# Shaping a nanobody against a MoaF-like protein

The target is a MoaF-like domain-containing protein, or possibly one domain of it.

Target sequence: MSKSFPYANRKFKLQMDNGLEVTNAYSGDGKTLNIEFLNGALKGTAMSVPFTWKAVTDKHFLISWQETDKSTVVHCDNFADKKSYAYYTMMDGSFFVMEGVIEEMA

Starting nanobody, 118 residues: EVQLVESGGGLVQPGGSLTLSCAASGFSISYYAMAWYRQAPGKKRELVAGVMQDGTANYMDSVKGRFTISRDNAKNSVYLQMNSLRAEDTAVYYCAAQRKYGPLSMYWGQGTLVTVSS

Backbone model:
Amino acid sequence: MSKSFPYANRKFKLQMDNGLEVTNAYSGDGKTLNIEFLNGALKGTAMSVPFTWKAVTDKHFLISWQETDKSTVVHCDNFADKKSYAYYTMMDGSFFVMEGVIEEMA
Amino acid sequence: EVQLVESGGGLVQPGGSLTLSCAASGFSISYYAMAWYRQAPGKKRELVAGVMQDGTANYMDSVKGRFTISRDNAKNSVYLQMNSLRAEDTAVYYCAAQRKYGPLSMYWGQGTLVTVSS
């Protein structure tokens, strides 16, 4: 039995421990994530990616995607407790682990 | 050794044009968002333009339509074409490399001075 993505058509602000701030906006069909950069060199730019998800517990969601350059991003997001964990692997082998706060935007 | 080296700065009259170049070595810019910042005397360093790995660009409002950022991953270089220059564009211009999801700025250049005056 497949489930629909519970956070479809919702938008979240992430504030990560490395200073990065973005919004993650999920499409109404639950298949596309729009990411907009709120600070840093990319402030005001955005990208849209198809994503996959899995509910691991009633609170924890694995959310992952590949970007155009084949970089891979995996999140473990706890929307209820407002906690986000992110793992970012680049094609040159660079690897970043970050965590932060995730809060729904009005 | 990782380096970003800016060039192309100089003295130019108002309304003139300059092209700034940033050559990277020790890493591939294809894995980074690249940016130009500037800092005028007594001011905070401010973002001028950024370009994502896929070529998507962003500009501060005061330079939109006048400045164009571009990247050439094969040459490991980033450019800033500056047209219709104004006195307020006078600053030291810095190239920066940033991971989309890593630290906000990982590498910086030493800067190139642009002076716009009669």

The target's site combines hydrophobic strand residues (L20, F37, M47, Y88, M90, F96), the acidic E67, and loops around N18, A41 and D92. Numbering is sequential along each chain, not by an antibody scheme. All structures and changes in binding here are predicted, not measured.

## 1. K100V and L104H

The first mutant combines K100V and L104H in CDR3 and is predicted to bind more weakly than the starting design. Binder K100 originally lies against target F37, L42 and M47 and forms a salt bridge with E67, while binder L104 meets target G19 and N39. The mutant cannot be placed reliably. Valine cannot keep the salt bridge, but either change could be responsible.

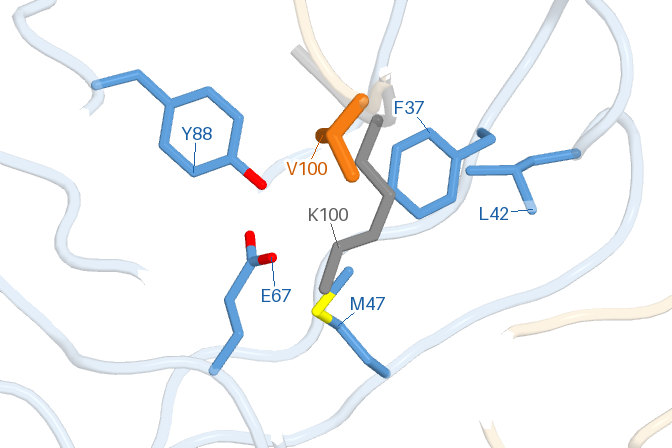
K100V near target F37, L42, M47 and E67, with the old side chain gray, the new one orange and target residues blue. Only one of the repeated predictions is pictured each time, with dashes for its possible hydrogen bonds; the text goes by what most predictions agree on, which may be fewer bonds.

## 2. A33F

With A33F in CDR1, predicted affinity decreases, so the starting design stays. The alanine's methyl group rests on target L42. The mutant has no dependable model, but a phenyl ring plausibly needs more room than this spot offers.

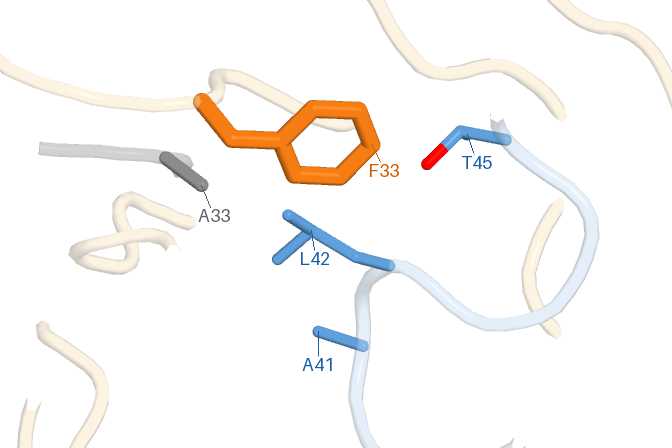
A33F beside target A41, L42 and T45.

## 3. M52I

The CDR2 change M52I gives a predicted gain, making this the best design so far. Like methionine, isoleucine contacts target L42 and T45. Elsewhere, binder M106 moves from target F96 to G40 and A41, binder Y101 loses its backbone hydrogen bond to target N18, and binder L104 leaves target N39. These mixed shifts do not clearly explain the gain.

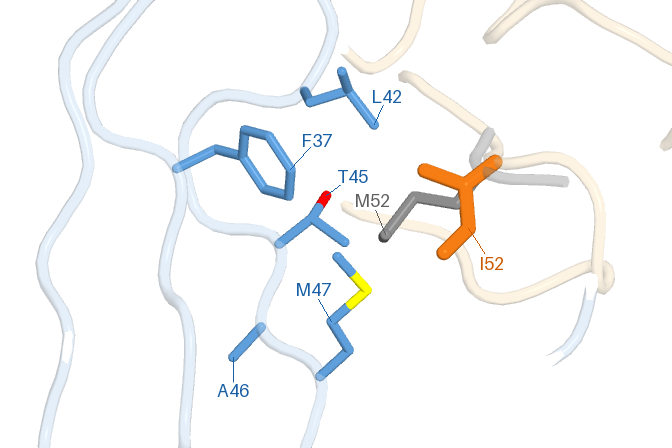
M52I with target L42, T45 and M47.

## 4. R99M and Y101V

Adding R99M and Y101V in CDR3 brings a large predicted loss. Binder R99 normally pairs with target D92, hydrogen-bonds to S94 and leans on F96. Binder Y101 sits against target F37 and Y88 and hydrogen-bonds to E67. Neither new side chain can supply those polar interactions, a likely cause, although the mutant's binding geometry is uncertain.

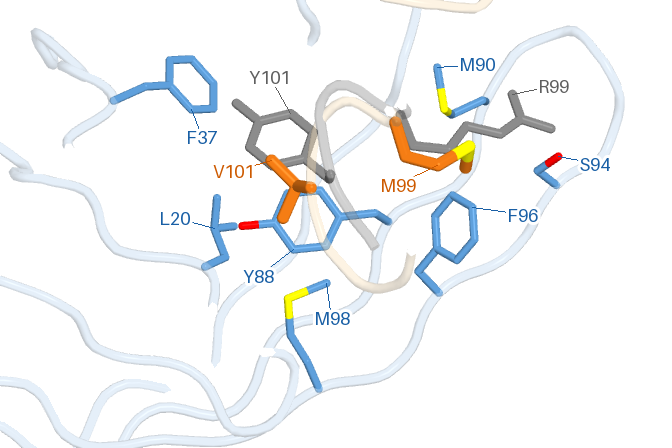
Y101V and R99M laid onto the earlier design's pose, near target F37, Y88, S94 and F96.

## 5. A35S and P103A

The mutant with A35S in CDR1 and P103A in CDR3 is far inferior by the score. Beforehand, binder A35 touches target A41 and binder P103 touches target F96; afterwards, no trustworthy arrangement emerges. Serine may put a hydroxyl in a nonpolar contact, and alanine may loosen the loop, but the effects cannot be separated.

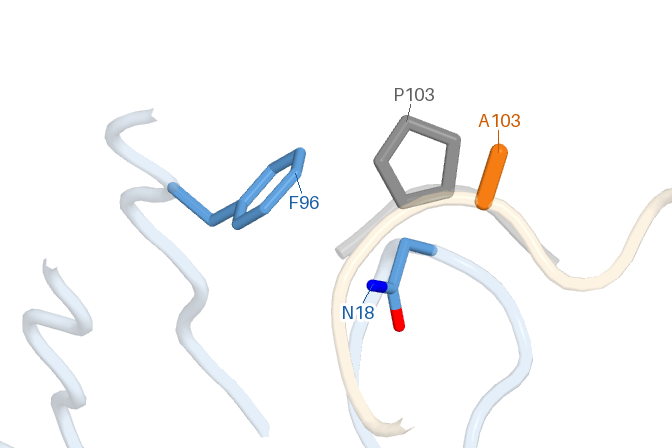
P103A near target N18 and F96.

## 6. I52M and P103V

Predicted affinity increases when I52M restores the original methionine alongside P103V. Both changes carry forward, so the best design so far differs from the start only by P103V.

Binder residue 52 still contacts target L42 and T45. Where proline meets target F96, valine instead lies against G19, L20 and G40. The backbone hydrogen bond to target N18 passes from binder G102 to Y101, and binder Y37 leaves target A41. Since the reversion undoes an earlier gain, P103V is the likely source of this one, perhaps by letting CDR3 settle differently.

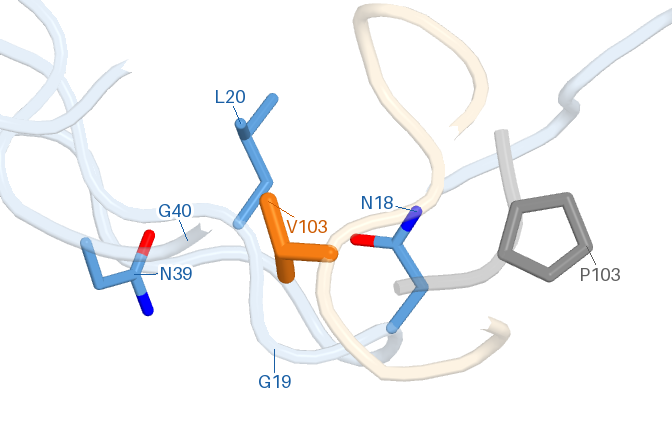
P103V near target N18, G19, L20 and G40, with the old binder laid onto the new pose.

## 7. N58S and G102I

With N58S in CDR2 and G102I in CDR3, the mutant is predicted to bind much more tightly and becomes the best design so far. Serine keeps asparagine's hydrogen bond to the backbone of target K43 but gives up contacts with L42 and T45. Glycine only grazes target F96, whereas isoleucine rests against both F96 and N18.

Binder V103 also gains a backbone-to-backbone hydrogen bond with target N18, while binder Y31 and K100 reach target M90 and M47, respectively. Filling space beside the aromatic ring is an attractive explanation, though this pair alone cannot assign credit.

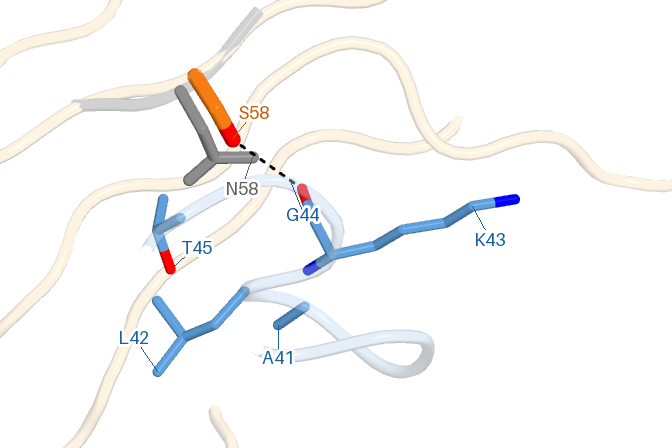
N58S beside target L42, K43 and T45.

## 8. Y31W and K100R

Combining Y31W in CDR1 with K100R produces a predicted loss. Tryptophan covers the same target residues as tyrosine: M90, M91 and D92. Arginine retains lysine's partners and adds a salt bridge to target D69, while binder Y101 gains contact with target M47. The contacts do not explain the loss, a reminder that an extra salt bridge need not improve a design.

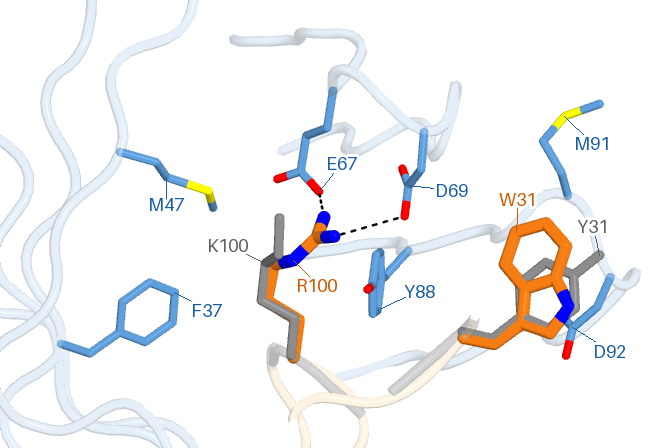
K100R and Y31W with target E67, D69, M91 and D92.

## 9. V51L and S58N

The CDR2 changes V51L and S58N leave predicted affinity essentially unchanged and are not kept. Either side chain at binder position 51 only brushes target L42. Asparagine keeps the bond to target K43 and adds one to T45. Binder Y37 gains a hydrogen bond to the backbone of target A41, while binder Y31 loses target M91.

Unless the two changes offset each other, serine and asparagine serve about equally well, which points to G102I as the main contributor in mutant 7.

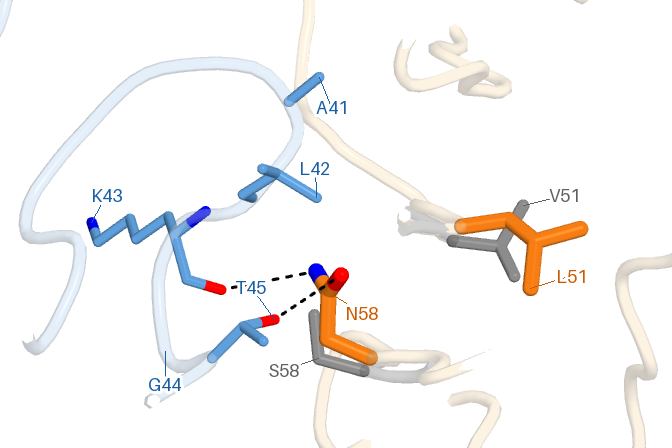
S58N and V51L near target L42, K43 and T45.

## 10. S58E and I102L

Predicted affinity decreases sharply with S58E and I102L. The changes replace the serine bonded to target K43 and the isoleucine against target N18 and F96, and the new contacts cannot be established. Glutamate's charged side chain cannot donate a hydrogen bond as serine and asparagine can, and leucine branches differently from isoleucine. Either difference might matter.

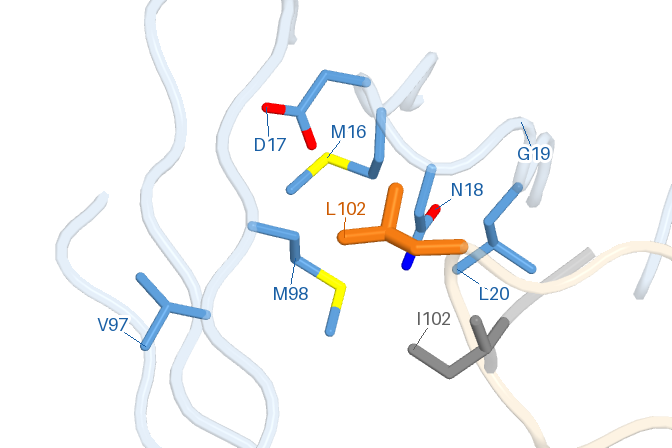
I102L laid onto the earlier design's pose, near target N18, G19 and L20.

## 11. G50I and M52L

Together, G50I and M52L in CDR2 give a large predicted loss. Binder G50 makes only glancing contact with target A41, and binder M52 rests on target L42. No reliable complex is obtained. Isoleucine may crowd a place suited to glycine, though the leucine could also contribute.

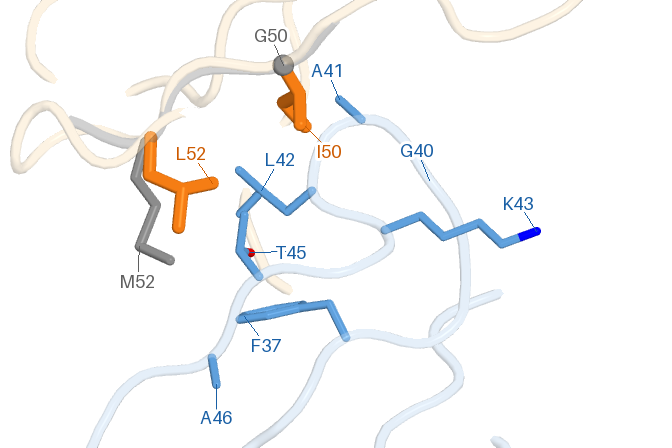
M52L and G50I laid onto the earlier design's pose, beside target A41, L42 and T45.

## 12. G50R and S58P

The mutant carrying G50R and S58P is predicted to bind far more weakly. Its placement is unresolved, so the reasoning rests on the old contacts. Arginine would add bulk and charge near target A41. Proline lacks serine's hydroxyl for bonding to the backbone of target K43 and may also distort CDR2.

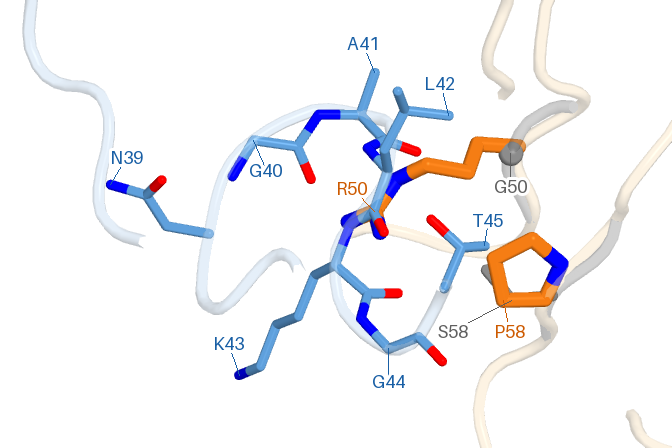
G50R and S58P laid onto the earlier design's pose, beside target A41, L42 and K43.

## 13. K100Y and Y101K

Swapping neighbors through K100Y and Y101K yields a mutant that is inferior by the score. The lysine, now at 101, still reaches target F37, L42 and E67 and also pairs with D69. The tyrosine, now at 100, trades target L20, F37, E67 and Y88 for M90, D92, S94 and F96, hydrogen-bonding to D92 and S94.

Binder Y31 loses target M90 and M91, while framework L47 of the binder gains target K43. Keeping the salt bridge is apparently not enough, perhaps because the ring has left its hydrophobic seat.

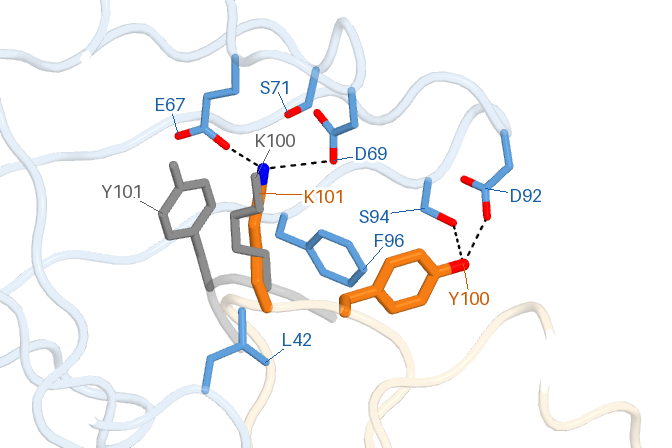
Y101K and K100Y with target E67, D69, D92, S94 and F96.

## 14. G50I and S58E

Pairing G50I with S58E causes a large predicted loss. Both binder positions face the target's A41 to K43 loop, and the mutant has no convincing fit. Each change has accompanied a large loss before, consistent with crowding or a missing hydrogen bond, but neither has been tested alone.

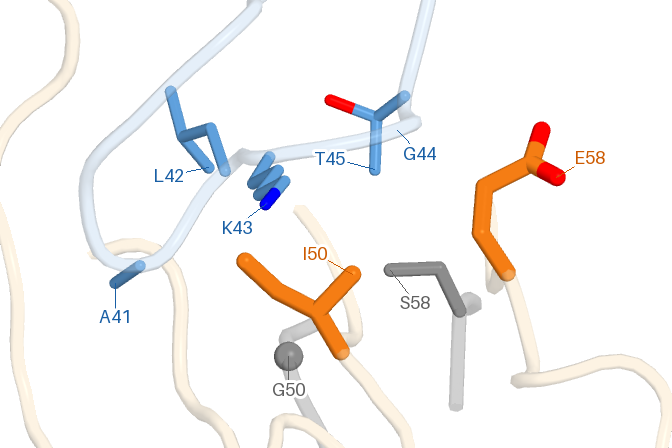
S58E and G50I near target A41, K43 and T45.

## 15. K100E

With K100E alone, predicted affinity decreases greatly. Lysine suits this spot in two ways: its hydrocarbon stem lies along target F37, L42 and M47, and its positive tip pairs with E67. The mutant's orientation is uncertain, but a shorter, negative side chain probably replaces that attraction with repulsion.

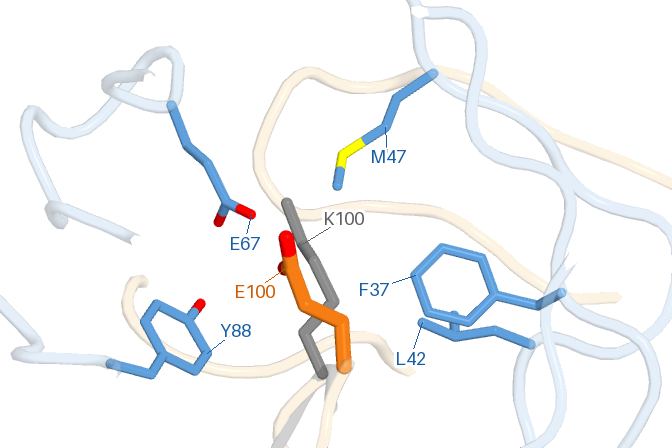
K100E among target F37, L42, M47 and E67.

## 16. I102S

The single change I102S results in a predicted loss. Serine only skims target N18 and gives up isoleucine's contact with F96. Binder V103 and L104 lose their backbone hydrogen bonds to target N18, and binder Y31 leaves target M90. New contacts from binder M52, S58 and Y101 to target A46, T45 and M47, respectively, do not compensate. Isoleucine thus seems both to cover hydrophobic surface and to position the neighboring backbone.

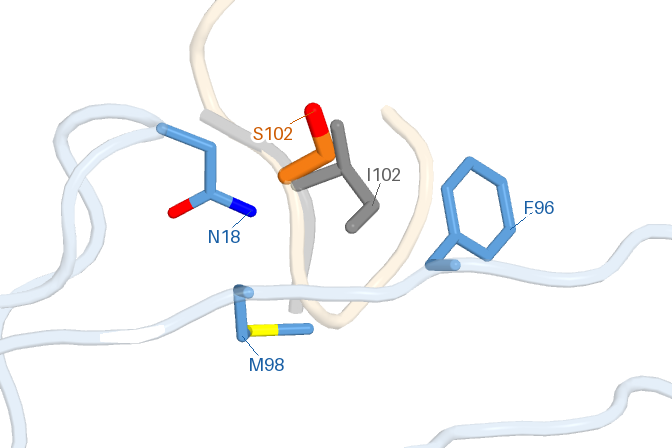
I102S with target N18, F96 and M98.

## 17. A35R and Y101A

The mutant combining A35R and Y101A is far inferior by the score. Arginine replaces a small side chain next to target A41, while alanine removes the ring contacting target L20, F37 and Y88 and the hydroxyl bonded to E67. Crowding and a cavity are both plausible, with no dependable structure to distinguish them.

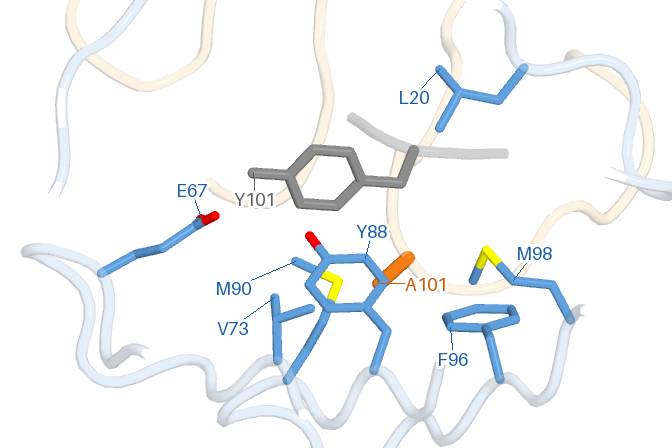
Y101A laid onto the earlier design's pose, near target L20, E67, V73 and Y88.

## What this target wants from a binder

The best design overall is mutant 7. It carries N58S, G102I and P103V and is predicted to bind much more tightly than the start.

Final sequence: EVQLVESGGGLVQPGGSLTLSCAASGFSISYYAMAWYRQAPGKKRELVAGVMQDGTASYMDSVKGRFTISRDNAKNSVYLQMNSLRAEDTAVYYCAAQRKYIVLSMYWGQGTLVTVSS

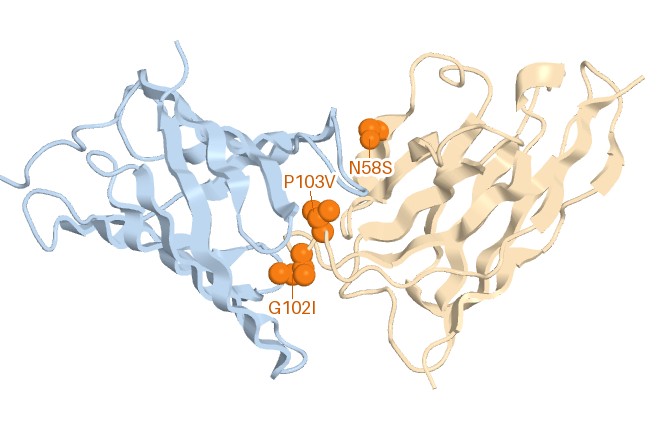
The final complex, with the target pale blue, the binder pale orange and side chains that differ from the start as orange spheres.

The predictions favor an interface led by CDR3. Single changes support lysine at binder position 100, pairing with target E67 amid hydrophobic residues, and isoleucine at 102, against target N18 and F96. Paired changes suggest keeping binder R99 opposite target D92, the ring of binder Y101 among target L20, F37 and Y88, and binder V103 against target G19 and L20. The backbones of binder V103 and L104 complete this patch by bonding to target N18.

Around the target's A41 to K43 loop, the predictions favor small residues at binder positions 33, 35 and 50, although only 33 is tested alone. Binder position 52 accepts methionine or isoleucine, with isoleucine ahead in the one direct comparison, and 58 accepts serine or asparagine as a hydrogen-bonding partner.

They argue against negative charge facing target E67, bulk beside target A41 and L42, and small replacements for binder Y101 or I102. Additional contacts alone do not ensure a predicted gain.